# Fitting a minibinder to a Rhodococcus cupin

Our target is a cupin domain-containing protein from an unclassified Rhodococcus, possibly just one domain of it.

Here is its sequence: MKIVRSSIKTVKGPQEWFTGDVYMDAVAAAPPPSRVSANMVHFMPGARTHWHRHSLGQTVFVTEGVGLCQRRGGPVEVIRPGDRVLFEADEEHWHGASPDRLMVHLAINEGDDNHDAVQWLTPVSDDEYAAAGSAE

We start from this 80-residue minibinder: MKRETVVAALLYEVDGKYKIYFVTQDDETGEYKIYKISPMRITDKELKSFKKLMERFKKNKDKVKLSDEELQKLIKESEN

Predicted starting complex, target first:
């Protein structure tokens, strides 16, 4: 049993993965042979991931605020505290905060043998995002 | 990839909304940056959660020896 105390570091999410202001707390980085990782991700209003996919899927559990998510070719969906999003293997998607509210979620990811379970794609443009925000 | 650690956050109420500043330090160079978040609505629950996060940053700020005076100076410079 290992207890990691609440004094863990918060890092700013890089612009290679996010548009806008995103802040990340490490929650779990399981040692081999486990490949589970988890982060608490804090999206400021208007902030969102780029389009991306996970080779082994991703689970997002919303804890605070109002978020948005979308799979490629699908509609924008609003997500709220208590909601869970189960992104399928290789499903292209994005998620983030609404234009006027923050959003916080736990992200649970599974790595592959190379630890390269995620492929980051293009940013979600302001025009794409504005259309998503109006759907709320 | 450039890594920045949050060392402080400040929250001010302005006209029923909250303005947030995040202060980061580059892990390699030690350079400080300020990120200003546009005023937003937050609920009482969200405010409580954010204040806990701010207390965590305060402990980290002491470890990196950023004084309250230095912090306010950085904030003031970011307003220009």
């Amino acid at each position: 049993m290992k207890i990691v105390r609440s004094s863990i570091k918060t890092v700013k999410g890089p612009q290679e993965w996010f548009t806008g202001d995103v802040y990340m707390d490490a929650v779990a980085a399981a040692p081999p042979p486990s490949r589970v990782s988890a982060n608490m991700v804090h999206f400021m209003p208007g902030a969102r991931t780029h389009w991306h996919r996970h080779s082994l899927g991703q689970t997002v559990f919303v804890t605070e605020g109002v978020g948005l998510c979308q799979r490629r070719g699908g509609p924008v969906e609003v997500i709220r505290p208590g909601d869970r999003v189960l992104f399928e293997a290789d499903e292209e998607h994005w998620h983030g905060a609404s234009p006027d509210r923050l959003m916080v979620h736990l992200a649970i990811n599974e790595g592959d043998d190379n630890h390269d379970a995620v492929q980051w794609l293009t940013p979600v443009s302001d025009d794409e995002y504005a259309a998503a925000g109006s759907a709320e | 990839m450039k890594r920045e650690t949050v060392v402080a956050a400040l929250l001010y109420e302005v006209d029923g909304k909250y303005k947030i500043y995040f202060v980061t330090q580059d892990d390699e160079t030690g350079e400080y940056k300020i990120y200003k978040i546009s005023p937003m609505r937050i609920t009482d629950k969200e405010l409580k959660s954010f204040k806990k996060l701010m207390e965590r940053f305060k402990k980290n700020k002491d470890k990196v020896k950023l004084s309250d005076e230095e912090l306010q100076k950085l904030i003031k410079e970011s307003e220009n």

The site on the target includes a loop running from Ser6 to Trp17, strand residues such as Tyr23, Asp25, His42 and Glu64, and further loops carrying Met44, Pro45, Arg101 and Leu102. Every structure and outcome here is a prediction, and none is measured.

Each mutant is made from the current lead, the best design so far, and compared with it. Replacements always refer to the binder.

## The first strand and the helix face

Note on our first mutant, E4S with M40L: predicted binding goes far down. In the current lead, binder Glu4 makes a backbone hydrogen bond with target Lys12, and binder Met40 rests against target Pro45 and Leu102. The mutant cannot be placed reliably, so contacts don't explain the loss.

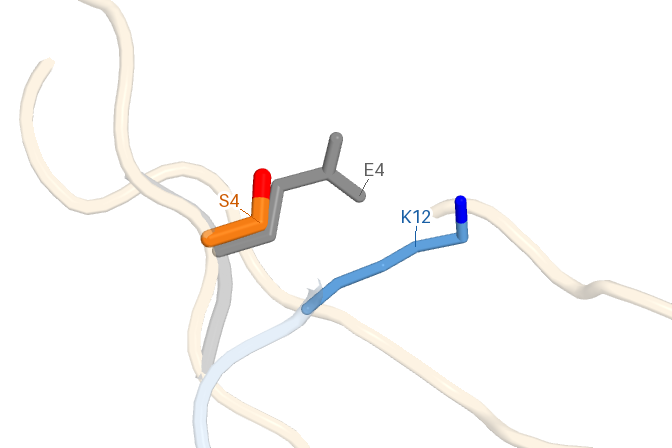
E4S beside target Lys12, with the old side chain gray, the new one orange and the target blue. The close-ups each come from a single predicted structure, whose polar contacts are dashed; the discussion ignores those that don't recur across predictions.

Basically, M40V with E46D pushes predicted binding sharply downward. Binder Glu46 normally forms a salt bridge with target Arg101 and a hydrogen bond to the backbone of target Gly65. Now the binder shifts: its Asp46 pairs with target Lys12, and its Val40 meets target Thr10, Val11 and Tyr23. Perhaps the shorter side chains cannot reach the original partners.

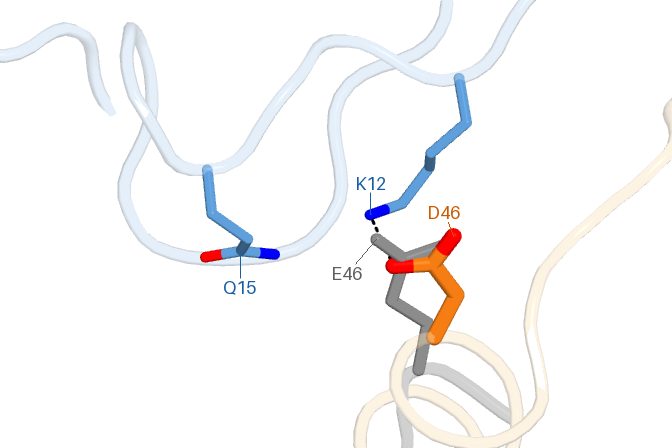
E46D with target Lys12 and Gln15, the old binder overlaid on the new pose.

When introduced into this binder, L53D and R56L severely impair modelled binding. Binder Arg56 lies against target Ser6, hydrogen-bonds to Thr10 and pairs with Asp25, whereas leucine only grazes target Ser6 and Ile8. Binder Leu53 loses its faint contacts on becoming aspartate. Removing a positive charge and adding a negative one near target Asp25 is a plausible cause.

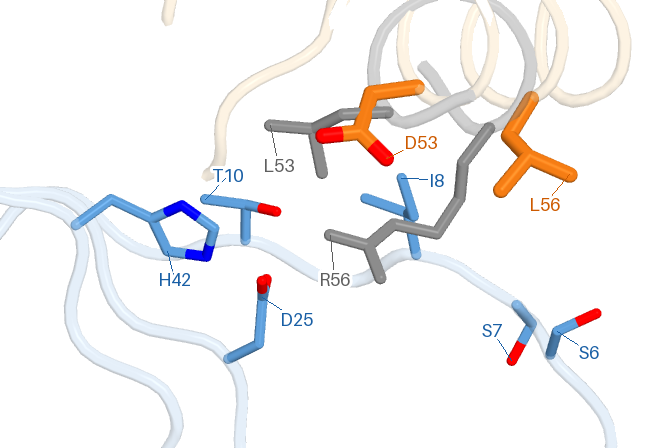
R56L and L53D among target Ser6, Ile8, Thr10, Asp25 and His42.

With F22A and E46K in place, computed binding falls steeply, and no dependable pose emerges. Alanine removes the binder ring that covers target Tyr23 and Met44, while lysine reverses the charge facing target Arg101. Either could be responsible.

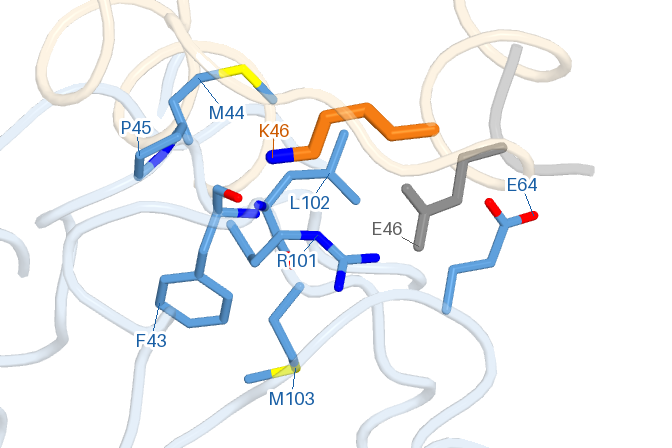
E46K overlaid on the earlier pose, near target Glu64, Arg101 and Leu102.

With Y35E and R56M, the predicted affinity of the binder for the target falls. Binder Tyr35 simply leans on target Lys12. Glutamate adds a salt bridge there and a hydrogen bond to target Tyr23, but sits close to the like-charged target Asp21. Meanwhile, binder Met56 touches target Ser6 and Ile8 without arginine's polar bonds. The gains apparently don't cover the costs.

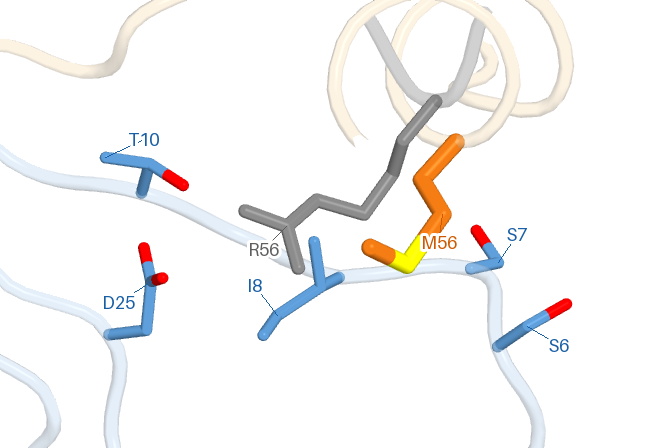
R56M with target Ser6, Ile8, Thr10 and Asp25.

Note on E4K, L53A and F57N: expected binding goes down a long way. Binder Phe57 rests on target Thr10, which binder Leu53 also brushes, so the mutant plausibly strips hydrophobic cover from that spot. Without a trustworthy pose, we cannot check.

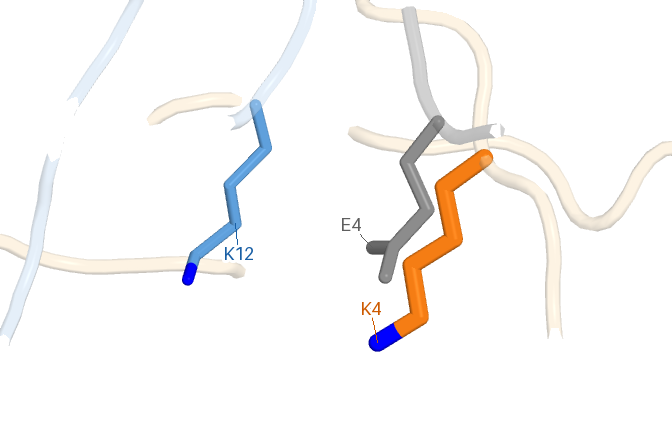
E4K overlaid on the earlier pose, beside target Lys12.

## Around the target's Pro45 and Leu102

Basically, the combination of Y12E, M40F and D62N pushes predicted binding upward. This mutant becomes the current lead, and all three replacements carry forward. Binder Phe40 meets target Pro45 and Leu102 just as methionine does, while binder positions 12 and 62 make no lasting contact before or after. A rigid ring may fit this nonpolar patch better, but no mutant isolates that replacement.

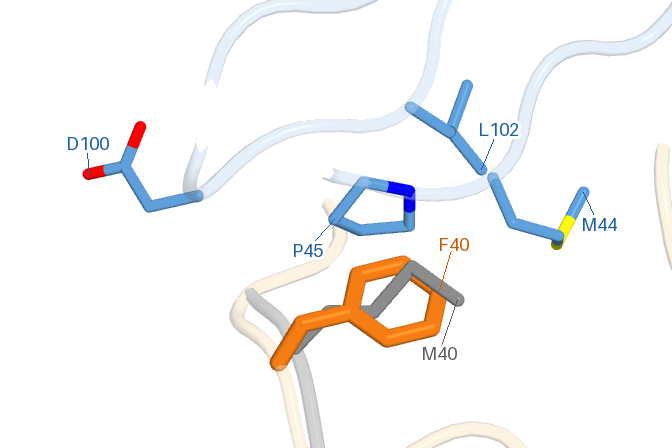
M40F with target Met44, Pro45, Asp100 and Leu102.

When introduced into the current lead, I20Q and N60Y greatly impair computed binding. Binder position 20 only skims target Met44 either way, and binder Tyr60 actually makes fuller contact with target Lys9 than asparagine does. The contacts don't account for this result.

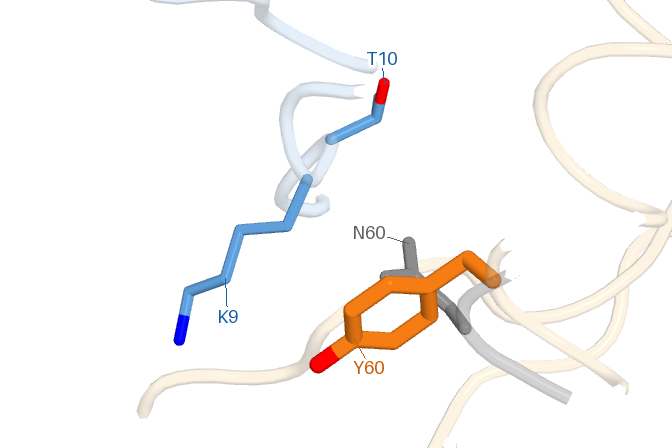
N60Y beside target Lys9 and Thr10.

With R3W and E46A in place, modelled binding falls heavily. Binder Arg3 ordinarily touches target Val11, but the binder now sits differently, and neither new residue holds a contact. Alanine cannot pair with target Arg101, which may remove an anchor.

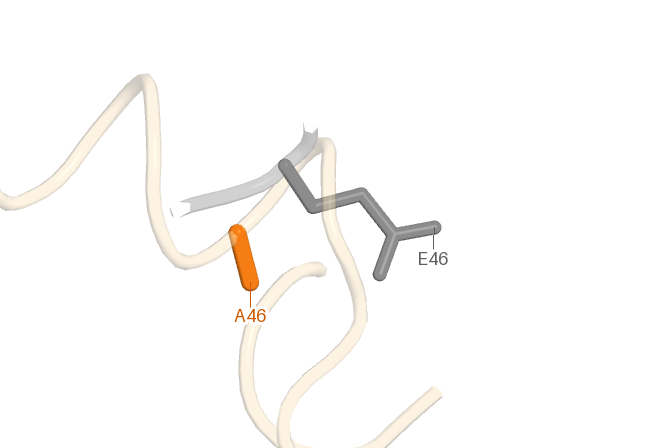
E46A, with the old binder overlaid on the new pose.

With V6Y, E46W and L53N, the predicted affinity drops sharply, and the pose is uncertain. In the current lead, binder Val6 bonds backbone to backbone with target Thr10 and nestles against target Tyr23. Tyrosine may crowd that space, while tryptophan removes the acid facing target Arg101.

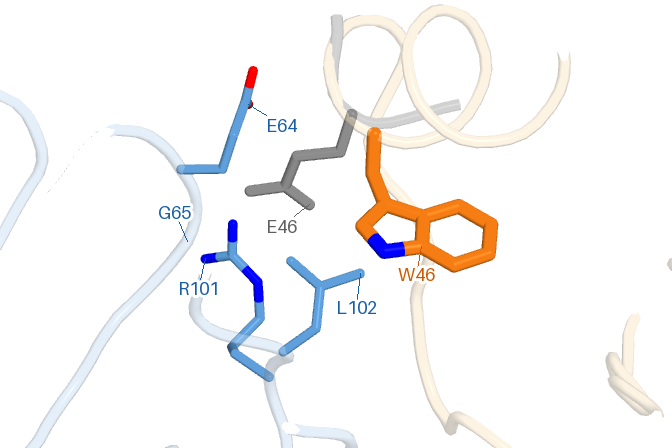
E46W overlaid on the earlier pose, near target Glu64, Gly65, Arg101 and Leu102.

Note on F22L, F40M and R56E: computed binding goes far down. Binder Leu22 keeps target Tyr23 but loses Met44, and the restored binder Met40 still meets target Pro45 and Leu102. Binder Glu56 hydrogen-bonds to target Ser6 and the Ser7 backbone, probably a poor exchange for the salt bridge with target Asp25.

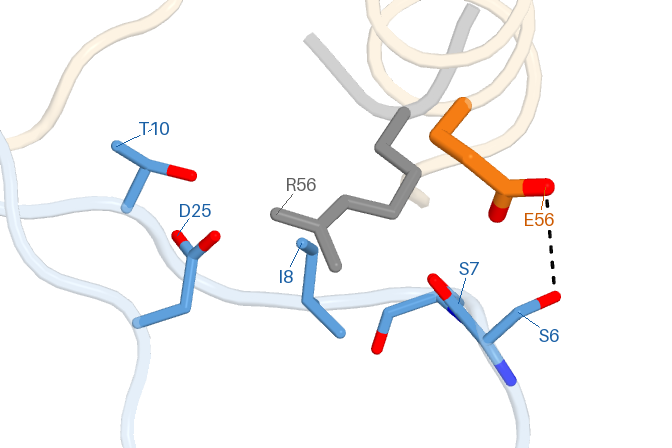
R56E with target Ser6, Ser7, Thr10 and Asp25.

Basically, E4R with F40Y pushes expected binding steeply downward. The binder adopts another pose, losing position 4's backbone bond to target Lys12 and position 40's hold on target Pro45 and Leu102. Tyrosine adds only a hydroxyl, but we cannot separate its effect from the accompanying charge reversal.

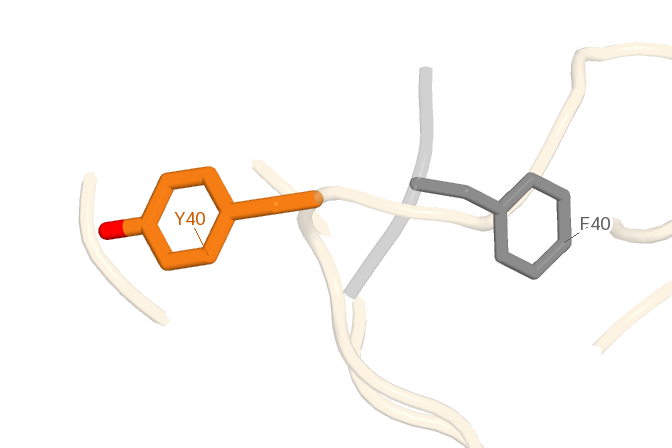
F40Y, with the old binder overlaid on the new pose.

## The charged partners across the site

When introduced together, E46K and R56F badly impair predicted binding. No reliable complex emerges. Neither new side chain can preserve the original salt bridge, to target Arg101 and Asp25 respectively, so the binder's helix may lose both tethers.

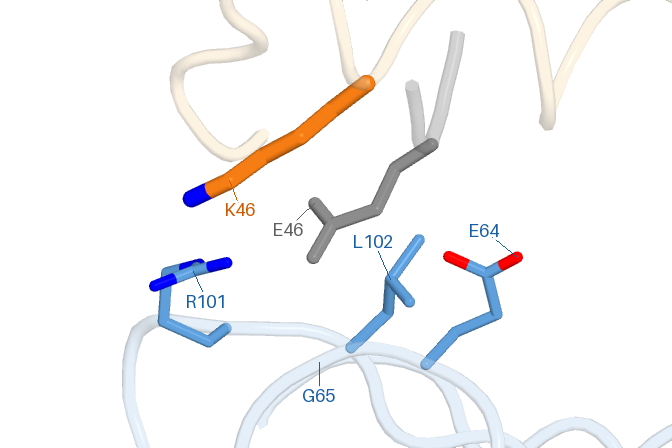
E46K overlaid on the earlier pose, near target Glu64, Gly65, Arg101 and Leu102.

With A8K and F40M in place, modelled binding falls a long way. Binder Ala8 has no stable partner, whereas lysine reaches target Met44 and forms a salt bridge with target Asp21. But binder position 40 disengages, binder Arg3 leaves target Val11, and binder Ile42 leaves target Leu102. The new charge pair seems not to repay that lost packing.

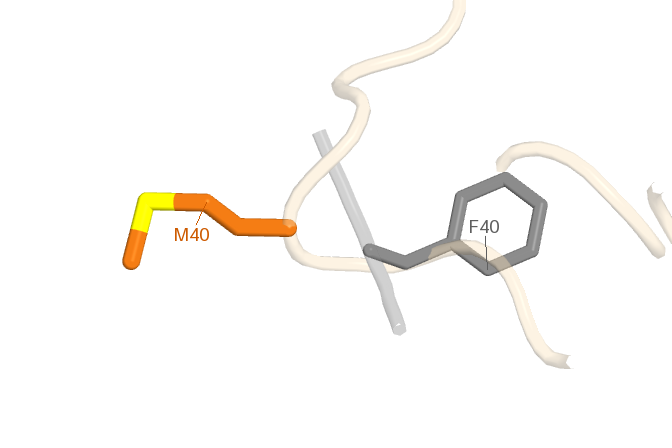
F40M, with the old binder overlaid on the new pose.

With E4W, K45N and F57L, the computed affinity falls greatly. The binder settles differently, and these positions give up the backbone bond to target Lys12, a glancing touch on target Thr63 and the packing against target Thr10. We cannot tell which replacement drives the move.

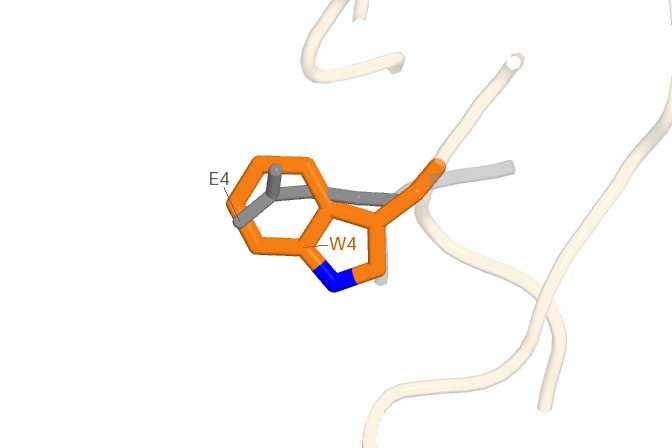
E4W, with the old binder overlaid on the new pose.

Note on E4A, F40D and E46P: predicted binding goes down sharply. The pose changes, and all three positions lose their hold on the target. Aspartate is a poor chemical match for target Pro45 and Leu102, and proline both removes the salt bridge to target Arg101 and may distort the binder's helix.

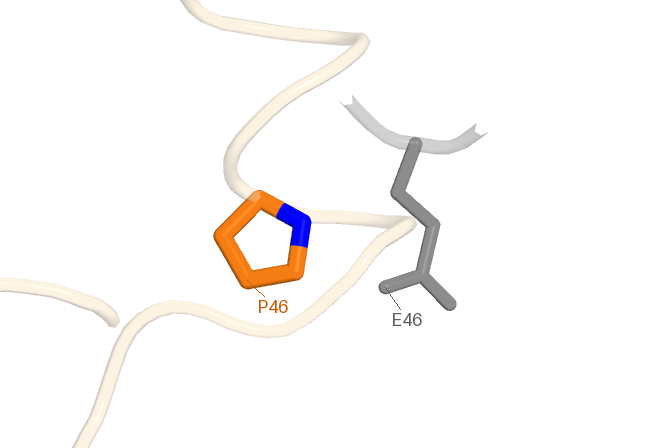
E46P, with the old binder overlaid on the new pose.

## Around the target's His42 and Glu64

Basically, S49Y with K61Q pushes modelled binding upward, and both replacements join the current lead. Binder Ser49 offers only a hydrogen bond to target Glu64. Tyrosine spreads across target His42, Glu64 and Val104 and hydrogen-bonds to that histidine. Binder position 61 has no persistent contact in either form, so the tyrosine is the likelier contributor, though it is not tested alone.

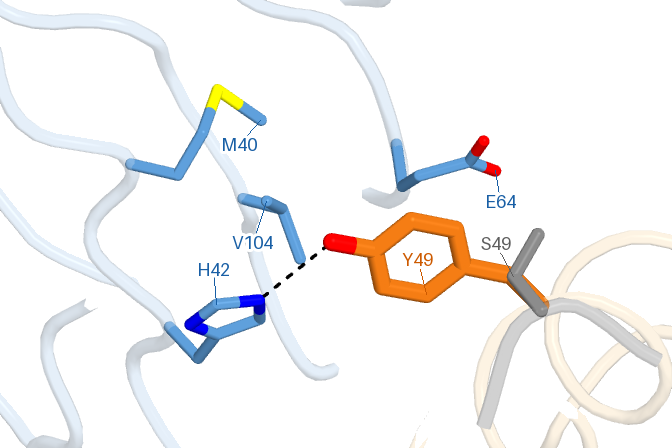
S49Y with target Met40, His42, Glu64 and Val104.

When introduced into this binder, D27E and Y49W impair predicted binding. Either acid at binder position 27 pairs with target Lys9. Binder Trp49 keeps tyrosine's neighbours and adds target Leu102, but loses the hydrogen bond to target His42. Elsewhere, binder Met1 and Arg56 gain contacts with target Glu16 and Ser7 respectively, while binder Ile42 leaves target Leu102. Extra surface may be worth less here than a well-placed hydroxyl.

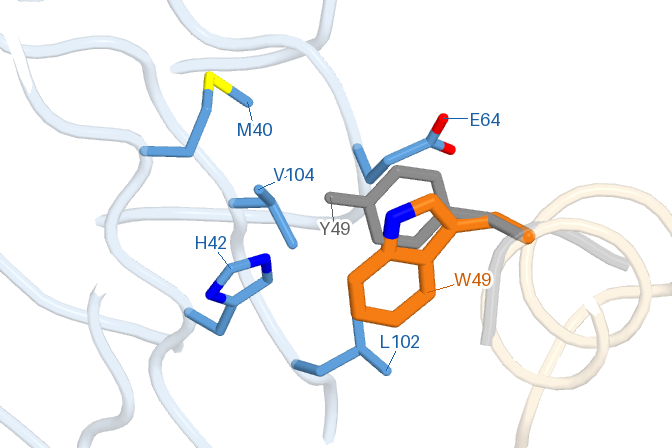
Y49W with target His42, Glu64, Leu102 and Val104.

## The whole interface

The best design by prediction is the S49Y and K61Q mutant, which also inherits Y12E, M40F and D62N.

Here is its sequence: MKRETVVAALLEEVDGKYKIYFVTQDDETGEYKIYKISPFRITDKELKYFKKLMERFKKNQNKVKLSDEELQKLIKESEN

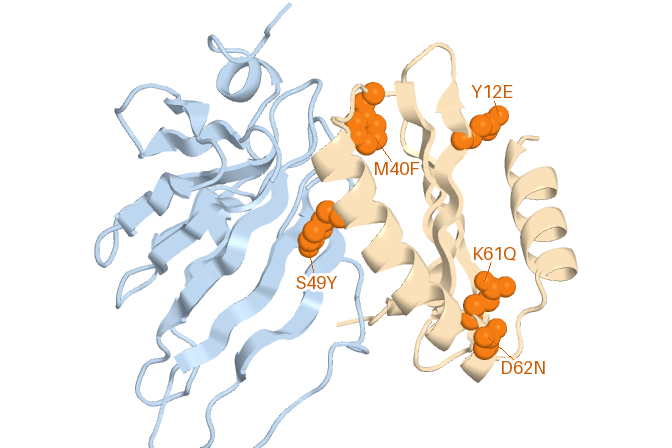
The final complex, with the target pale blue, the binder pale orange and side chains that differ from the start as orange spheres.

So what does this target want? Because replacements always come in groups, our advice for single positions is inference. The predictions favor a binder strand whose Glu4 and Val6 pair through their backbones with target Lys12 and Thr10. Every mutant replacing binder Glu4 fares much worse, although a backbone bond doesn't explain a preference for glutamate.

They favor hydrophobic cover: binder Phe22 over target Tyr23 and Met44, binder Phe40 and Ile42 at the patch around target Leu102, and binder Phe57 over target Thr10. Along the binder's helix, they favor glutamate at 46 for target Arg101, arginine at 56 for target Asp25, and tyrosine at 49, which both packs against target His42 and hydrogen-bonds to it.

They disfavor removing or reversing those helix charges, shrinking the aromatic contacts, and accepting a new salt bridge or a larger ring at the expense of contacts already in place.